Designing a minibinder against an ABM domain-containing protein

The target is an ABM domain-containing protein from Hyphomicrobiales.

Target sequence: MFIAMNRFKVVKGEEAAFETVWSSRKTRLDEMNGFIAFRLLKGPEKEDHTLYSSHTTWASKEDFTAWTKSDQFRESHRNAGQPRATPMYLGHPEFEGFETVLSEANPHLPRQAAE

Starting binder: GKEEEIVSYLKAFLFNPAFQGEAIRFLLEKLGLENLEVDENNVDIDVYADEEVEDVEENSVEAEEVEEDGERYLVIKTKILGIPFVLKFRLKPQ

Here is the predicted structure of the unmutated complex.
């Protein structure tokens, strides 16, 4: 499992506008093999910003890499939105990709749901 | 530094298309190209992985203006997560 995260220090007062950007975007990720889920995470509030992260889960790093080479990836970049005059976040975003090296699940949740 | 900031924006732009307009303006500024005319209301961008791109180191940036079929472009080449990318921005005619 590969997890891609983009972290943003969202300016205080811009949280709702920032969340709207994500809810209105077109990504076509749901067409990609190995795409599992997207989440926008709201983190701790700091003195001058609220931390956010996009969180995208892929079955493998190879599935993520295949997305970057896809027509869907290329097309999503052609349909860029209009620039904003004022940034919603401080500094620059931070990207990190993580390969899962340990995975544990609650074995009782699937059994409980089936019962 | 300056190159590290550019790469951070490229990563966000590549893997999060929703912020493309802001990243484009930032990239032009950091590359010393803020005076280039780009159609801000209808940005014409082409972004793709290109395994045939050579001589670009991981997390580095190459930028140049090119002309193809009478159209002017800013072409940015980078390598992120071992993947060579080309970002191509159509410029307004002079």

All structures and outcomes here are a computer model's predictions of binding, not measurements.

The starting binder serves as the current lead, and the first mutant carries A18P. Binder Ala18 sits in the loop after the first helix, against target Arg25. The mutant ranks about the same, so alanine stays. Proline meets the same arginine, which suggests that the loop tolerates a more rigid backbone here but gains little from it.

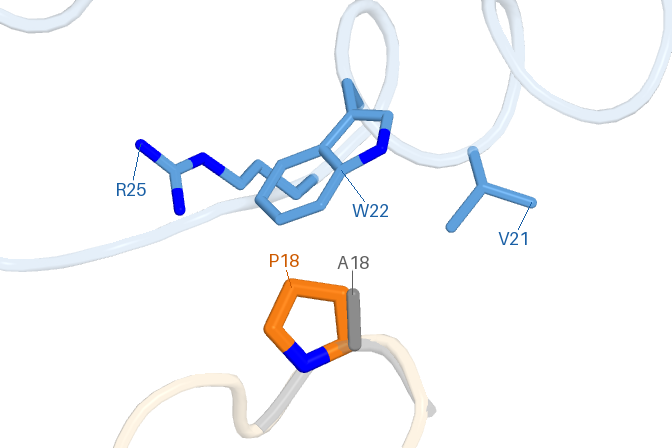
A18P beside target Val21, Trp22 and Arg25, with the old side chain in gray, the new one in orange and target residues in blue. Throughout, dashed lines are the polar contacts of just the one model drawn; the text counts only contacts that most of the models share.

A18L puts a larger hydrophobic side chain in place of that same alanine next to target Arg25. Again the ranking hardly moves, and the current lead is unchanged. Leucine reaches target Trp22 as well as Arg25, while binder Gln20 loses touch with target His77. The gain and loss may offset each other.

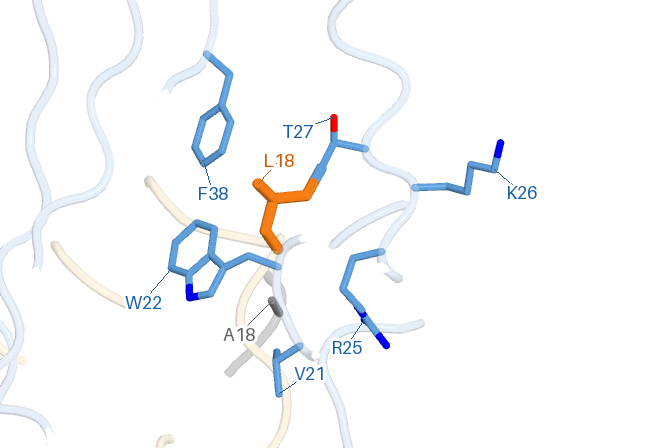
A18L with nearby target residues, including Trp22, Arg25 and Thr27.

The next mutant combines K11W and D46S. Binder Lys11, in the first helix, lies against target Phe95, and binder Asp46, in the first strand, forms salt bridges with target Arg74 and Arg78. The pair ranks worse and is dropped. Tryptophan still meets Phe95, but serine only grazes Arg74. Removing a negative charge beside the arginines is a plausible cost, although binder Asp44 picks up a salt bridge to Arg74 and the effects of the two replacements cannot be separated.

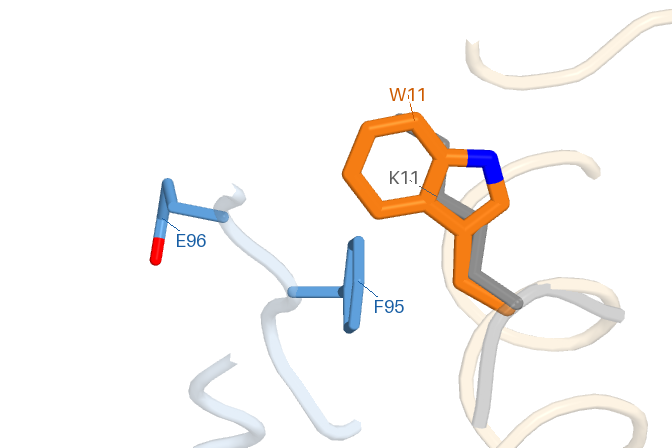
K11W next to target Phe95 and Glu96.

I83Y changes the binder's fourth strand, where Ile83 rests on target Thr65 and Thr68. This mutant ranks worse, so isoleucine is retained. Tyrosine contacts target Lys69 instead of the threonines. A compact branched side chain probably fits this face of the target helix more closely than a long aromatic one.

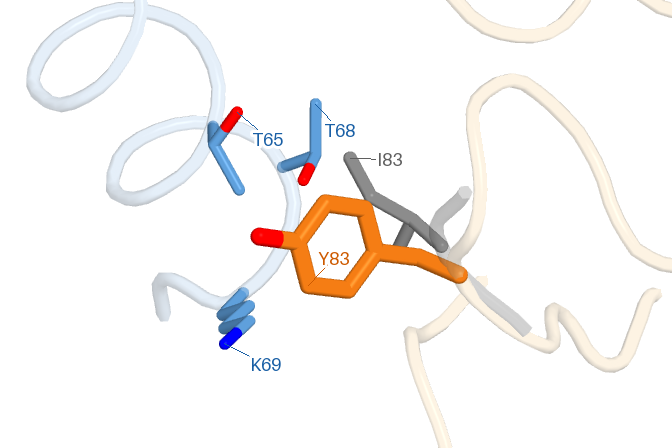
I83Y alongside target Thr65, Thr68 and Lys69.

In the binder's first helix, F15L replaces a ring that touches target Phe64, Thr68 and Phe95. It ranks worse than the current lead and is set aside. Leucine stays in contact with the phenylalanines but not with Thr68, and binder Phe19 loses target Met88. Hydrophobicity alone seems insufficient here: the reach and flat face of the ring probably matter too.

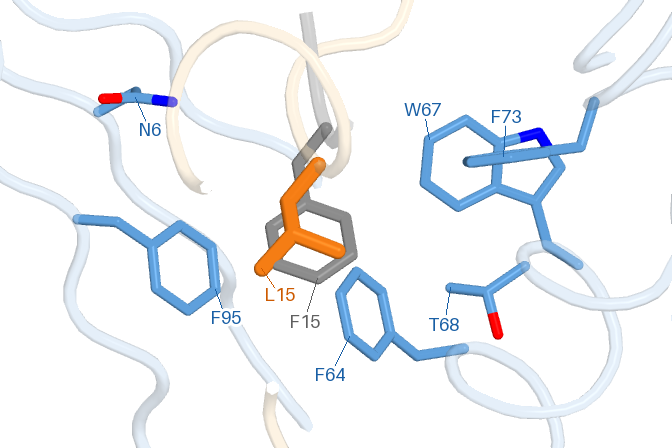
F15L among target residues including Phe64, Thr68 and Phe95.

F85L makes the same chemical change in the fourth strand, where binder Phe85 leans on target Thr68 and Phe73. The result is roughly a tie, and phenylalanine stays. Leucine only brushes those residues, so close packing seems less important here than at binder position 15.

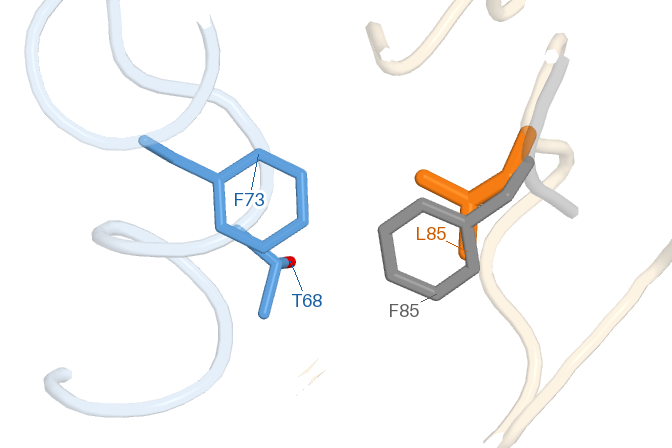
F85L facing target Thr68 and Phe73.

S8I and P17L come together. Binder Ser8, in the first helix, touches target His92, while binder Pro17, in the following loop, lies against target Ser76 and His77. The mutant ranks better and becomes the current lead, carrying both replacements forward. Ile8 keeps the His92 contact, and Leu17 settles against different target residues, Thr27 and Trp67. Binder Glu22 also gains contact with target Pro83 and a hydrogen bond to the backbone of target Arg84, though some contacts elsewhere fade. Leucine may free the loop to reach a hydrophobic patch, and isoleucine may cover the histidine ring more fully, but neither can be credited alone.

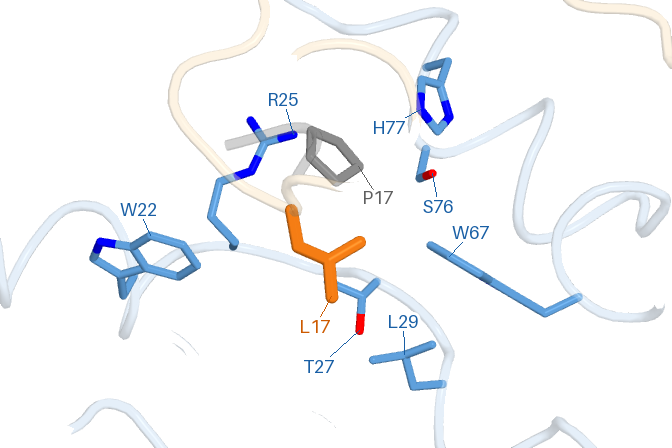
P17L with surrounding target residues, including Thr27, Trp67, Ser76 and His77.

A12I enlarges a residue in the binder's first helix that now only skims target Pro93. The mutant ranks far worse and is discarded. Isoleucine reaches target Phe64, Thr68 and Phe95, but binder Lys11, Asn16 and Leu17 lose their respective contacts with target Phe95, Asn6 and Thr27. The added bulk probably intrudes on the patch used by binder Phe15 and shifts its neighbors. A residue can gain contacts at the expense of the interface as a whole.

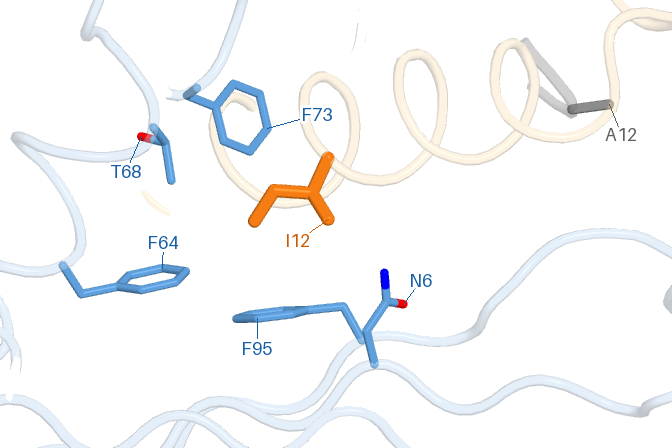
A12I near target Phe64, Thr68 and Phe95, with the old binder laid onto the new pose.

Another mutant pairs F19M with D44Y. Binder Phe19, in the loop, nestles among target Phe8, Phe18, Val21, Trp22, Met88 and Tyr89, whereas binder Asp44, in the first strand, has no consistent partner. Together the replacements rank far worse, and neither is kept. The model cannot place this binder reliably, so there are no new contacts to interpret. Flexible methionine may be a poor substitute for a ring in that aromatic pocket, but the tyrosine could also contribute.

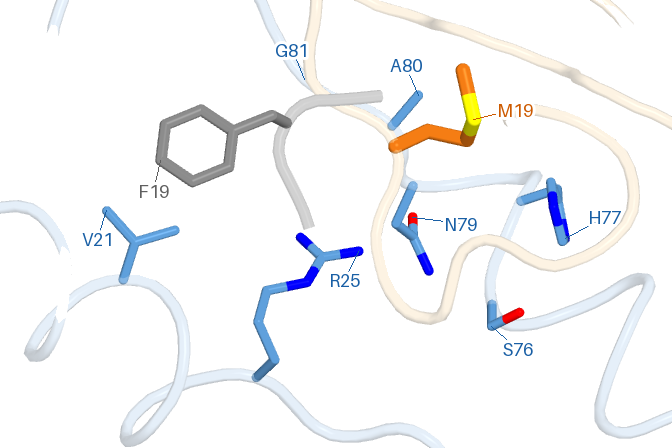
F19M near target Val21, His77 and Ala80, with the mutant laid onto the earlier design's pose.

L81M alters a binder loop residue that contacts target Phe64 and Phe95. This one ranks better, so Met81 joins Ile8 and Leu17 in the current lead. Methionine keeps only the Phe95 contact, while binder Leu17 gains target Phe38. The local contacts do not explain the improvement, though a more flexible side chain might let the binder settle more comfortably elsewhere.

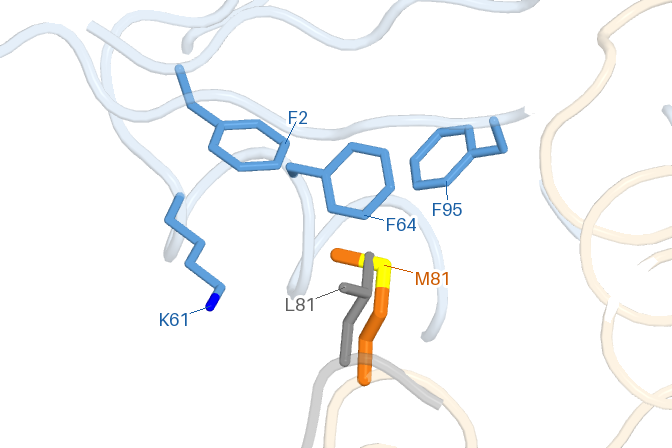
L81M beside target Phe2, Lys61, Phe64 and Phe95.

K11S returns to the binder's helical lysine, which lies against target Phe95. It ranks far worse, and lysine remains. Serine still touches Phe95, but the backbone hydrogen bond from binder Phe15 to target Asn6 disappears, as do the contacts of binder Leu17 with target Phe38 and binder Ile45 with target Phe73. Serine offers an aromatic ring less surface than lysine's long stem and is less favorable in a helix, either of which could unsettle the region.

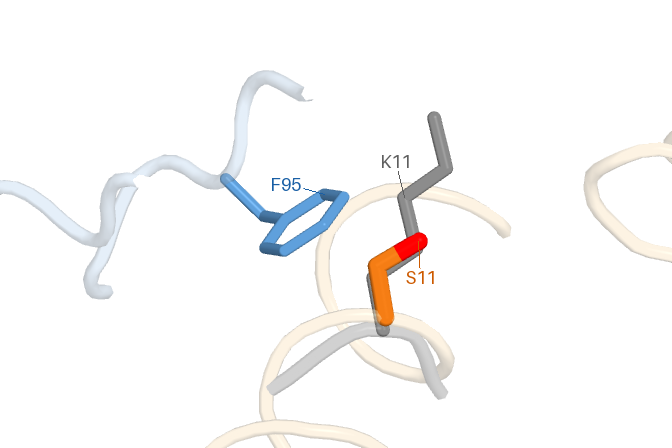
K11S next to target Phe95.

L17F and I45V are tried jointly. Binder Leu17 now contacts target Thr27, Leu29, Phe38 and Trp67. Binder Ile45, in the first strand, touches target Phe73 and His77 and makes a backbone hydrogen bond to target Arg74. The combination ranks worse, leaving the current lead in place. Phe17 trades Phe38 for target Thr56 and adds a backbone hydrogen bond to target Arg25, while Val45 makes only glancing contact with target His77 and Arg78. The shorter valine may loosen the strand, or the ring may fit less well than leucine; this mutant cannot distinguish the two.

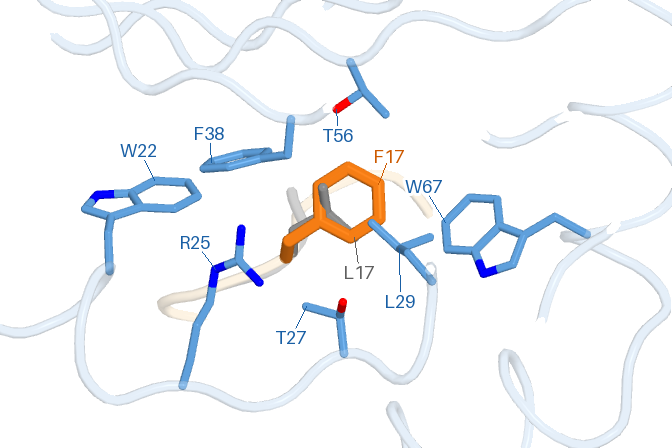
L17F among target residues including Thr27, Leu29, Phe38, Thr56 and Trp67.

F15S and F19W change two binder rings at once: Phe15, against target Phe64, Thr68 and Phe95, and Phe19, in the pocket around target Phe8 and Trp22. The mutant ranks far worse and is not carried forward. No dependable binding arrangement emerges. Serine probably leaves one hydrophobic site underfilled, and tryptophan may overfill the other, but their shares are unknown.

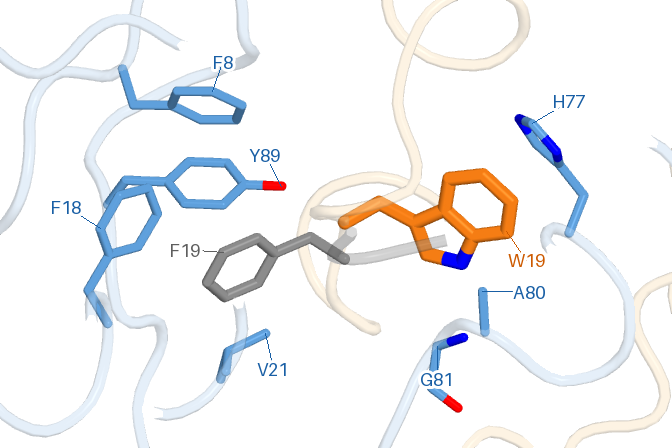
F19W with target residues including Phe8, Phe18, Val21 and Tyr89.

F19R changes only the binder's Phe19, in that same pocket. The ranking is far worse, and phenylalanine is kept. Arginine loses all the pocket contacts and lies against target Ala80, while the backbone hydrogen bond between binder Gly21 and that alanine disappears. A charged group is costly to bury among nonpolar side chains, which likely explains the move. This single replacement also supports the suspicion that losing Phe19 hurts the methionine and tryptophan mutants.

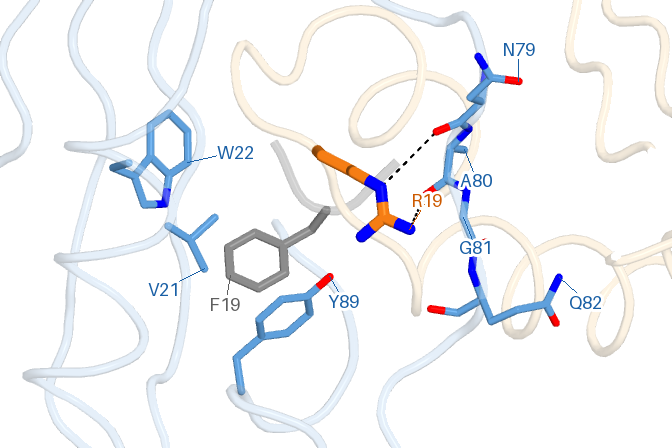
F19R near target residues including Val21, Trp22, Ala80 and Tyr89.

Next, L14K accompanies F85L. Binder Leu14, in the first helix, touches target Phe73 and hydrogen bonds through its backbone to target His77; binder Phe85 meets target Thr68 and Phe73. This mutant ranks far worse and is dropped, and its position on the target is too uncertain to read. Since F85L alone makes little difference in the starting binder, the charge introduced beside Phe73 is the likelier cause, though the replacements could interact.

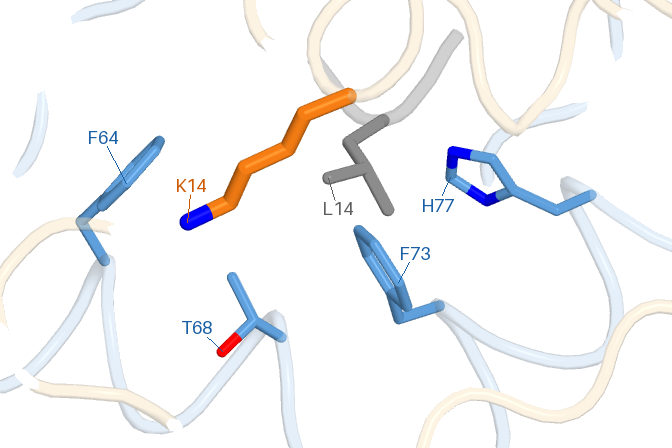
L14K near target Phe64, Thr68, Phe73 and His77, with the mutant laid onto the earlier design's pose.

D44E lengthens an acidic residue in the binder's first strand that lightly contacts target Arg74. It ranks worse, so aspartate stays. Glutamate finds no stable partner, and neighboring binder Ile45 loses both its contact with target Phe73 and its backbone hydrogen bond to Arg74. With the charge unchanged, a shift in how the strand sits is a plausible explanation.

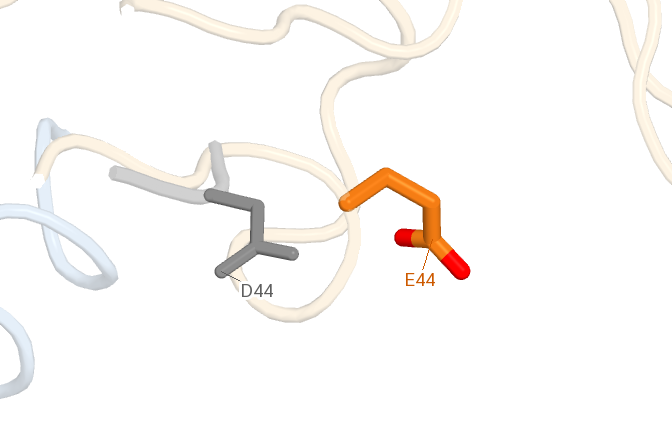
D44E with the old binder laid onto the new pose and no target residue close enough to be drawn.

L14Q puts a neutral polar side chain where binder Leu14 meets target Phe73 and His77. The mutant ranks far worse, and the current lead stands. The model finds no convincing placement for it. Taken with the lysine mutant, this suggests that the position needs a hydrophobic side chain, and that avoiding charge is not enough.

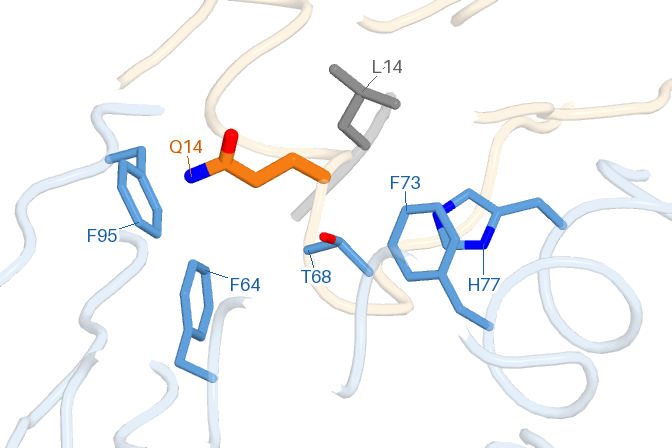
L14Q near target residues including Phe73 and His77, with the mutant laid onto the earlier design's pose.

The best design overall carries S8I, P17L and L81M. It ranks far better than the starting binder, and its interface is predicted with confidence.

Final binder: GKEEEIVIYLKAFLFNLAFQGEAIRFLLEKLGLENLEVDENNVDIDVYADEEVEDVEENSVEAEEVEEDGERYLVIKTKIMGIPFVLKFRLKPQ

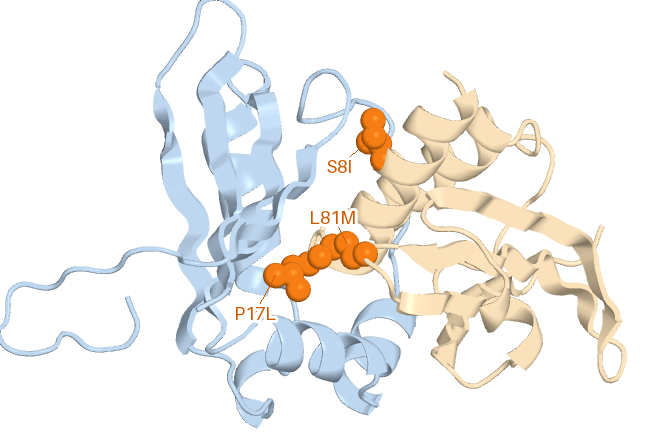
The whole final complex, with the target in pale blue, the binder in pale orange and the side chains that differ from the start as orange spheres.

Against this target, the predictions favor a hydrophobic center built from the binder's first helix and the following loop. Binder Phe19 fills the pocket lined by target Phe8, Phe18, Val21, Trp22, Met88 and Tyr89. Binder Phe15 spans target Phe64, Thr68 and Phe95, and binder Leu14 covers target Phe73. Beside them, the binder does best with a small alanine at 12 and a long lysine at 11. Isoleucine at 8 and leucine at 17 are favored as a pair, facing target His92 and the patch around target Trp67, respectively.

Around that center, the predictions prefer methionine at binder position 81 and isoleucine at 83. They also favor keeping binder Asp44, Ile45 and Asp46, which bring negative charge and hydrophobic surface to the target helix bearing Phe73 and Arg74. Binder positions 18 and 85 tolerate the replacements tried alone. The changes to avoid in the binder are polar or charged side chains at 14 and 19, smaller ones at 11 and 15, and extra bulk at 12, 44 and 83.